Interviewer: What surface does this minibinder cover?

Designer: A patch of loops and an adjoining helix on a DUF1223 domain-containing protein from Hyphomicrobiales. All structures and binding effects here are computed and await experimental confirmation.

Interviewer: The target sequence is: MSFTRRTFSAFSLGAVFAPGSLVAQSAGTQQSGALPLTVVELFTSQGCSSCPAADALMLEMSKQANVISLTFPVEIWDYVGWKDTLAKPAFTKRQKAYAAMVAGKRIYTPQAIVNGRAHCVGSDISALTRLKTSTARDAGAKLGVEKTADGWVATVAAGSDAAQAARLILLPLISRQTVKIGRGENSGRTVTYGNVVREIVDLGVLGAVERKVQIAAKDVVTDGADGFALLVQAGTTDAPAAVLTAALVDSASRS

The starting binder is: MKKPFKLSDKISEDGKYAPATNVETGKKYRYNLTKNYAPGTVVLEDEDDNEYIIPESWVEDDN

Backbone model:
Amino acid sequence: MSFTRRTFSAFSLGAVFAPGSLVAQSAGTQQSGALPLTVVELFTSQGCSSCPAADALMLEMSKQANVISLTFPVEIWDYVGWKDTLAKPAFTKRQKAYAAMVAGKRIYTPQAIVNGRAHCVGSDISALTRLKTSTARDAGAKLGVEKTADGWVATVAAGSDAAQAARLILLPLISRQTVKIGRGENSGRTVTYGNVVREIVDLGVLGAVERKVQIAAKDVVTDGADGFALLVQAGTTDAPAAVLTAALVDSASRS
Amino acid sequence: MKKPFKLSDKISEDGKYAPATNVETGKKYRYNLTKNYAPGTVVLEDEDDNEYIIPESWVEDDN
């Protein structure tokens, strides 16, 4: 028996940046008014040679006031020579759940999920820009976070009957993490990650009445975390849907 | 650099699949010979029909 392999050019999945893509940052447009919030969840791996470009792009996107970018290191490319030092099974599980909901079960790295509604290659600036617009919507929930003496209080309210079933999710994170990769396709590279998620904590449904949720400072330092994000997300943990709204508390916002 | 996946030459009767194995973990996949989502990539399917889109360069084609 012989087999036939499809013959293709040796390009990496989604690794190509268009020259001059940073020029697309229309600084004047960004200054002209409030833009809808965009949440980008990047599923990435230290073992993936096309991922460093997406990891760098997430750092740049995190500078925009209307963008929350979150990094979820995944295990799916643990192979000879290098195991991802930041990956956790929960992050791989979240990627698979998203893939079933919005990607036809397609799993790859770098995979970006935009507002919980669409996917693209995480280094594809053109696709990310289109998806920011096409997945934009009015928030179906209100979320506020206030610092207290012992931590924070999150205040959350559903904006519709459908949003009462949305879940409040806590994501302790490291605002910036640098890793030197010792082996594999990225051997010898140093990669810097922004908003690296350390844990996924389901704080339950919004319900019909405004909720106040205490977040103790001791509960958001898990695994070296120095900040956290909150998501209000439709669906369930196993079937995640639209991100209705979010908040980010990082080291800069603590002052 | 050793390639992470190794193909078998035992193509399925319908011509759609060849067995693939992660060389580090031994985990089994089906290499989908008929799917191409992007240039330079291939598709491995697991037992739950999840589709892993990986670089073609990650696959060693001898057995």

How do they meet?

Designer: The binder's fifth strand pairs with a target loop, its Glu51 and Ile53 hydrogen-bonding backbone to backbone. Binder side chains rest against target residues including Trp77, Tyr79, Arg106 and Ile107. Each mutant is compared with the reference, the best design so far.

Interviewer: Would the replacement E56L help or hurt the interaction?

Designer: Neither, really, in the prediction. Neither side chain at this loop position holds a target contact. The binder shifts, and its Met1 leaves target Gly184.

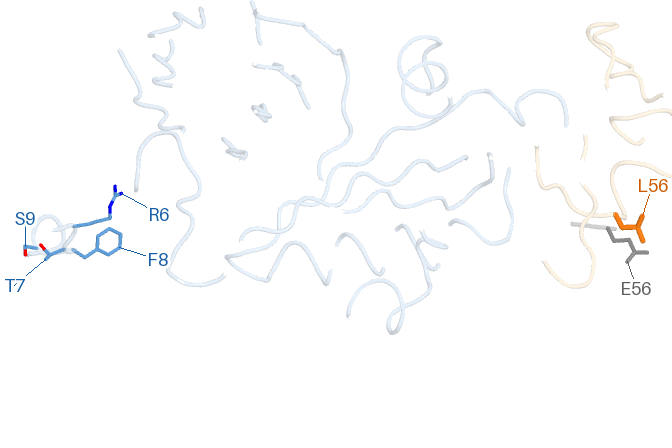
E56L with target Arg6, Thr7, Phe8 and Ser9; old side chains are gray, new ones orange and target residues blue. The close-ups each come from a single predicted structure, whose polar contacts are dashed; the description keeps to bonds found in a majority of the models.

Interviewer: Does N36Q leave binding intact?

Designer: Yes, predicted binding is essentially untouched. The pose moves, but the longer amide, like the original, makes no lasting target contact from this loop.

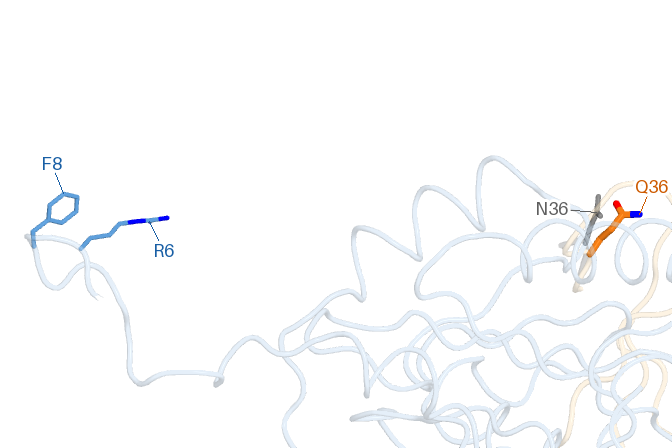
N36Q with target Arg6 and Phe8.

Interviewer: Would I54N be worth keeping?

Designer: No, predicted binding declines sharply. Binder Ile54, on the fifth strand, lies against target Trp77, and a polar amide probably suits that ring poorly. The mutant cannot be placed reliably, so its contacts are unknown.

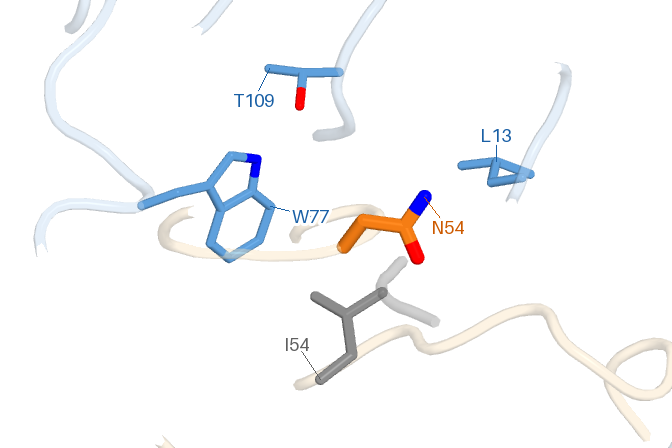
I54N laid onto the reference pose, with target Leu13, Trp77 and Thr109.

Interviewer: If K35M were made, would binding suffer?

Designer: Yes, it is expected to. Neither residue engages the target steadily from this loop. The binder shifts and its Met1 loses target Gly184, but that also happens with E56L, so the contacts don't explain the decline.

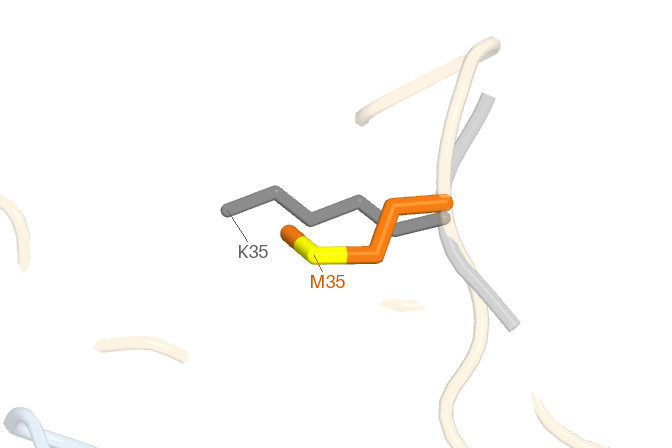
K35M, with no target residue near enough to draw.

Interviewer: Would L7M, I53V and D61A together help or hurt?

Designer: Neither, as modelled. Binder Val53 keeps the backbone bond to target Ile107 but loses isoleucine's packing against target Arg106 and Tyr108. Binder positions 7 and 61, on the first and sixth strands, stay off the interface, and the pose shifts.

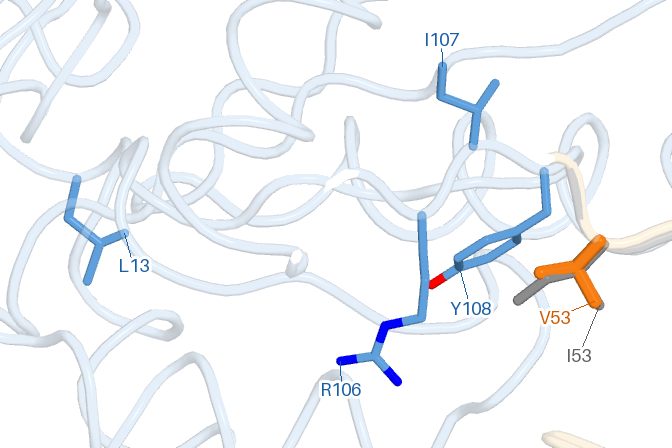
I53V with target Leu13, Arg106, Ile107 and Tyr108.

Interviewer: Does T25N leave binding intact?

Designer: Yes, and it improves predicted binding, so this mutant replaces the start as the reference. Neither loop residue touches the target consistently. The pose shifts and binder Met1 leaves target Gly184, but no contact accounts for the gain.

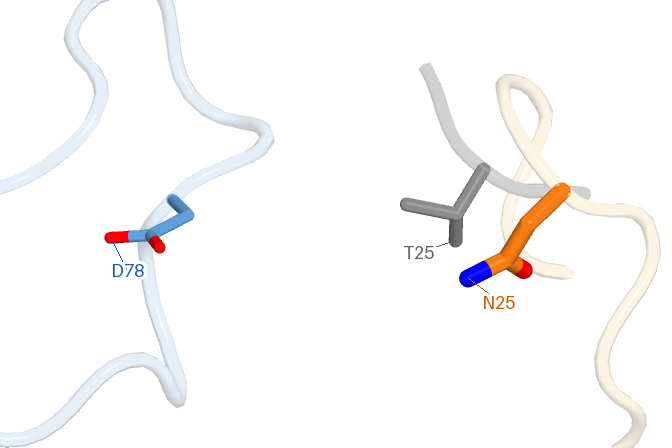
T25N with target Asp78.

Interviewer: Would D46I be worth adopting?

Designer: No, computed binding falls steeply. Neither residue at this fourth-strand position has a stable target contact, but the binder moves and its Asp48 loses a backbone hydrogen bond to target Lys105. The aspartate at 46 may help position the neighbouring loop.

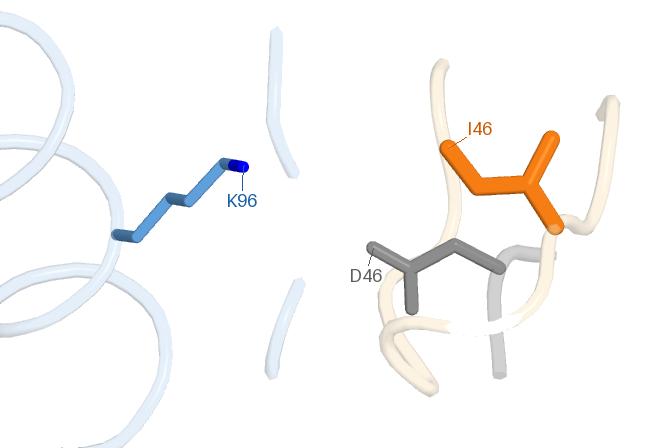
D46I with target Lys96.

Interviewer: Would binding suffer with D48E?

Designer: No, it is predicted to hold steady. This loop residue keeps its charge and its backbone hydrogen bond to target Lys105, which plausibly tolerates a longer side chain. The pose shifts, bringing binder Asn22 against target Tyr79.

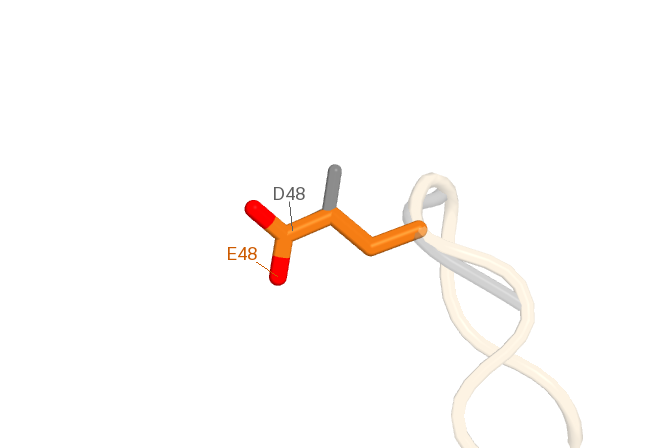
D48E, with the old binder laid onto the new pose and no target residue near enough to draw.

Interviewer: Would Y37H help or hurt?

Designer: Hurt, by the prediction. Both rings reach from a binder loop to target Arg106. Tyrosine's larger ring may offer the flat, charged end of arginine a better surface.

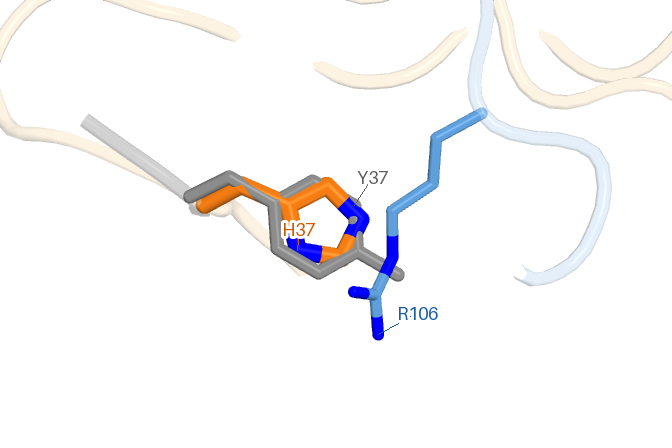
Y37H with target Arg106.

Interviewer: Do E24T, Y52Q and I54R leave binding intact?

Designer: No, they impair modelled binding. Binder Thr24 still meets target Tyr79. Binder Gln52 keeps target Ile107 but loses Trp77 and the hydrogen bond to Lys96. Binder Arg54 trades target Trp77 for Ile76 and a bond to the Ile107 backbone. Losing nonpolar cover on that tryptophan may be the cost, although binder Pro55 now reaches it and no replacement is isolated.

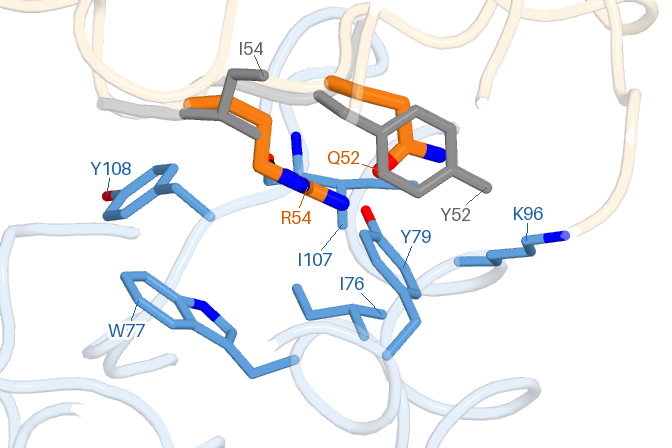
Y52Q and I54R with target Ile76, Trp77, Tyr79, Lys96, Ile107 and Tyr108.

Interviewer: Would E24A be worth keeping?

Designer: Not especially; predicted binding barely changes. Alanine in this loop rests on target Tyr79 as glutamate does, suggesting that the charge adds little.

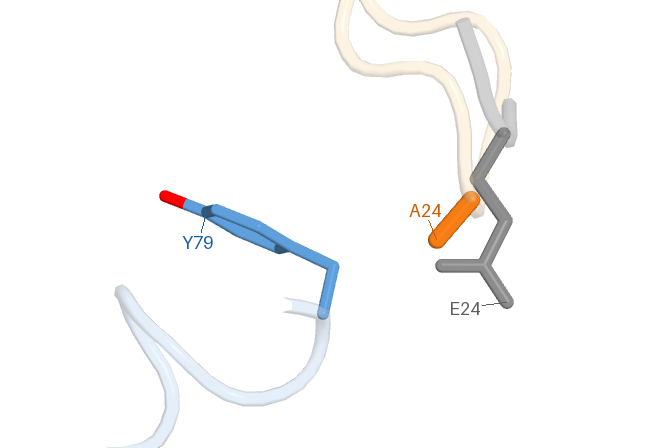
E24A with target Tyr79.

Interviewer: If Y52F were made, would binding suffer?

Designer: No, it is expected to hold. Binder Phe52 loses the hydrogen bond to target Lys96, keeps Trp77 and Ile107, and adds Ile76. The ring seems to matter more than the hydroxyl. The reference still carries only T25N.

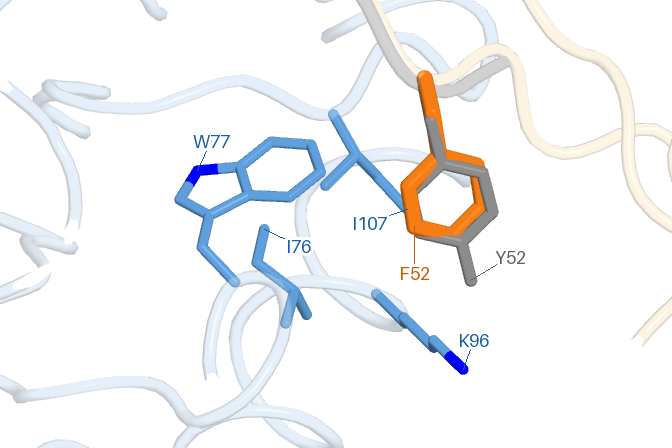
Y52F with target Ile76, Trp77, Lys96 and Ile107.

Interviewer: Would N50F help or hurt?

Designer: Help, in the prediction, and it joins the reference. On the fifth strand, binder Asn50 meets only target Ile107, whereas phenylalanine also reaches Lys96, Ala99 and Ala100 on the target's helix, and its Lys105. The ring probably suits the alanine methyls and nonpolar lysine stems. Target Lys96 also exchanges its hydrogen bond with binder Tyr52 for a salt bridge with binder Asp46, and binder Asn22 meets target Tyr79.

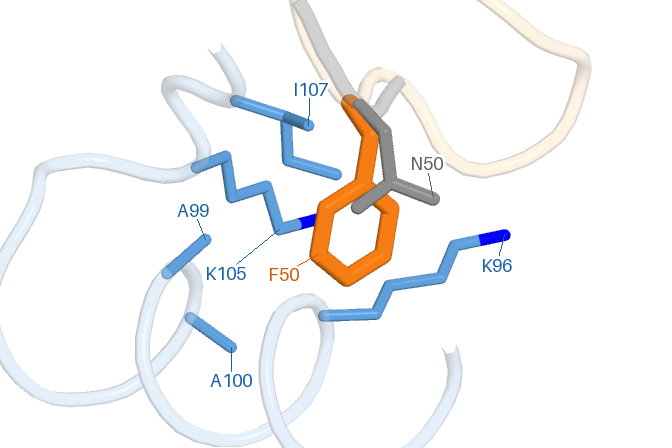
N50F with target Lys96, Ala99, Ala100, Lys105 and Ile107.

Interviewer: Do L7R, N22L and N25T leave binding intact?

Designer: Yes, and computed binding improves, so all three are carried forward, undoing T25N. Binder Leu22, on the second strand, replaces an amide against target Tyr79, and binder Thr25 settles onto that ring where asparagine only grazes it. Binder position 7 stays out of contact. A more nonpolar setting for the tyrosine may help, but no single replacement can take the credit.

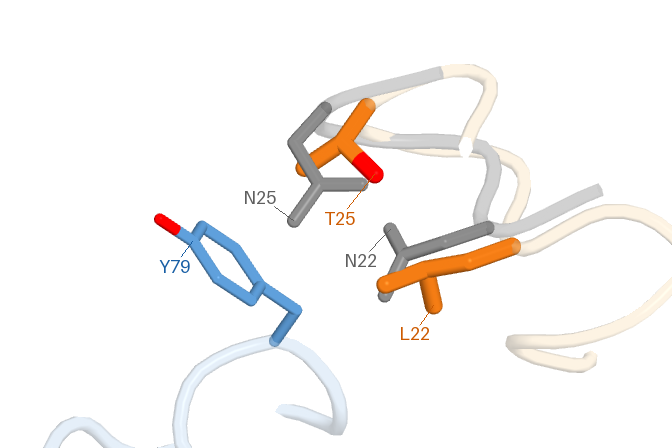
N22L and N25T with target Tyr79.

Interviewer: Would F5W, Y37M and D49E be worth adopting?

Designer: No, predicted binding declines. On the binder's first strand, Trp5 presses against target Trp77 and Val80, where phenylalanine only brushes Val80. Binder Met37 still meets target Arg106, and binder position 49 still just skims target Lys105. Losing the tyrosine may matter, as Y37H suggests, but the effects cannot be separated.

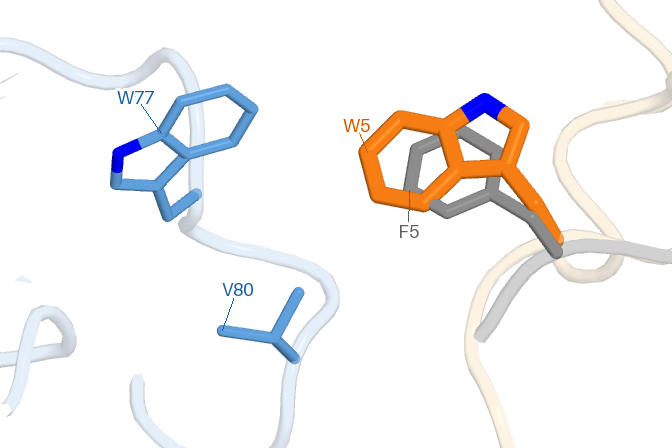
F5W with target Trp77 and Val80.

Interviewer: Would binding suffer with Y37D, D48E and I53W?

Designer: Yes, modelled binding suffers. Binder Asp37 loses target Arg106. Binder Trp53 keeps target Arg106 and the backbone bond but loses target Tyr108. These losses apparently outweigh a new salt bridge from binder Glu48 to target Lys96.

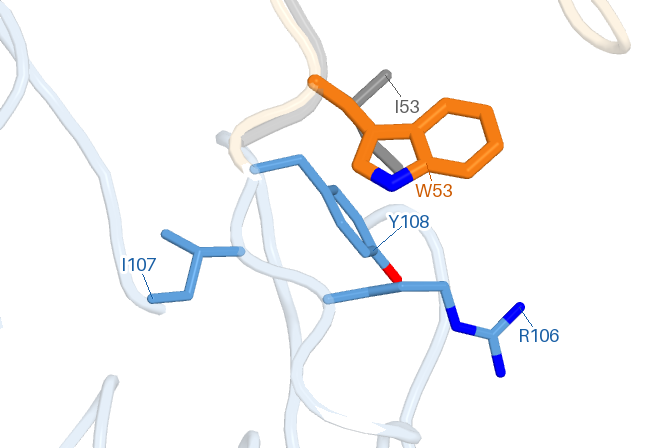
I53W with target Arg106, Ile107 and Tyr108.

Interviewer: Would E24F, E51Q and I53W help or hurt?

Designer: Hurt, and greatly, by the prediction. Binder Phe24 stays on target Tyr79, while binder Gln51 and Trp53 retain the strand's backbone bonds and packing partners, so the contacts leave this unexplained. Removing a negative charge near target Arg106, or crowding the strand, might contribute.

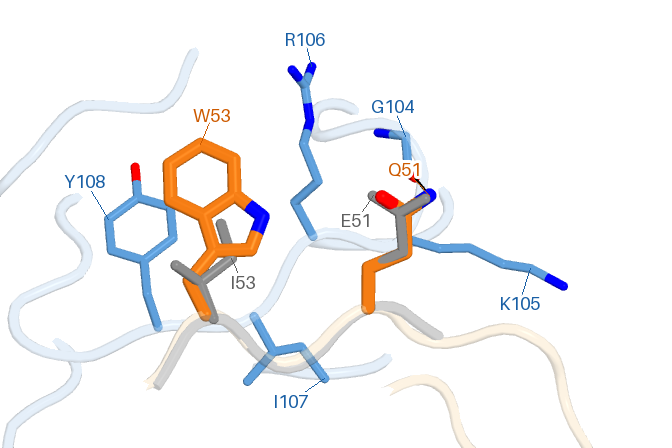
E51Q and I53W with target Gly104, Lys105, Arg106, Ile107 and Tyr108.

Interviewer: Do L22W, D46Y and Y52N leave binding intact?

Designer: No, they severely impair predicted binding. Binder Trp22 still meets target Tyr79, but binder Tyr46 loses the salt bridge to target Lys96, and binder Asn52 keeps target Ile107 while losing Trp77. Both losses echo earlier declines, though neither is isolated here.

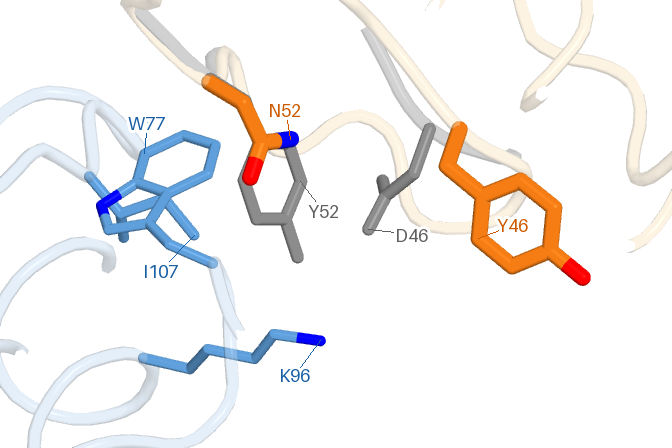
Y52N and D46Y with target Trp77, Lys96 and Ile107.

Interviewer: Which design is best overall?

Designer: The one differing from the start by L7R, N22L and N50F. Its predicted binding is far better than the start's, and its interface is modelled with confidence.

Its sequence is: MKKPFKRSDKISEDGKYAPATLVETGKKYRYNLTKNYAPGTVVLEDEDDFEYIIPESWVEDDN

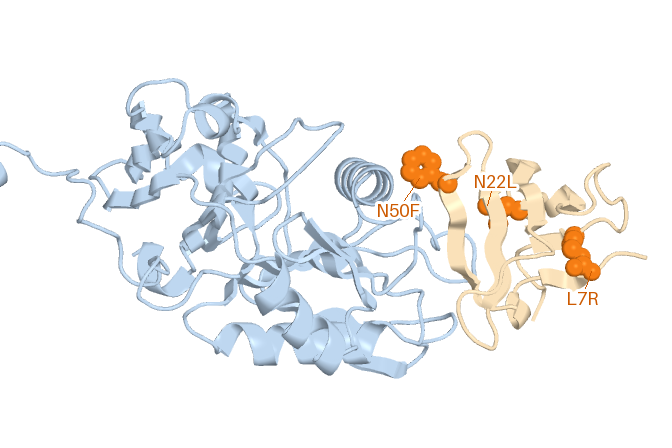
The final complex, with the target pale blue, the binder pale orange and side chains that differ from the start as orange spheres.

Interviewer: What does this target want from a binder?

Designer: The predictions favor a strand paired with the backbone of target Lys105 and Ile107, here through binder Glu51 and Ile53, with nonpolar side chains alongside. That means phenylalanine at binder position 50 against the target's helix, and an aromatic ring at 52 and isoleucine at 54 against target Trp77, which binder Trp58 also covers.

Around that strand, they favor binder Tyr37 on target Arg106 and binder Asp46 near target Lys96. Binder Leu22 and Thr25 appear to suit target Tyr79, though that evidence comes from a combined change. Binder position 24 tolerates alanine, and 48 tolerates glutamate.

They argue against asparagine at 54, isoleucine at 46 and replacing Tyr37, and against K35M for reasons that remain unclear. Less certainly, since these come in combinations, they disfavor amides at 52, arginine at 54 and tryptophan at 53.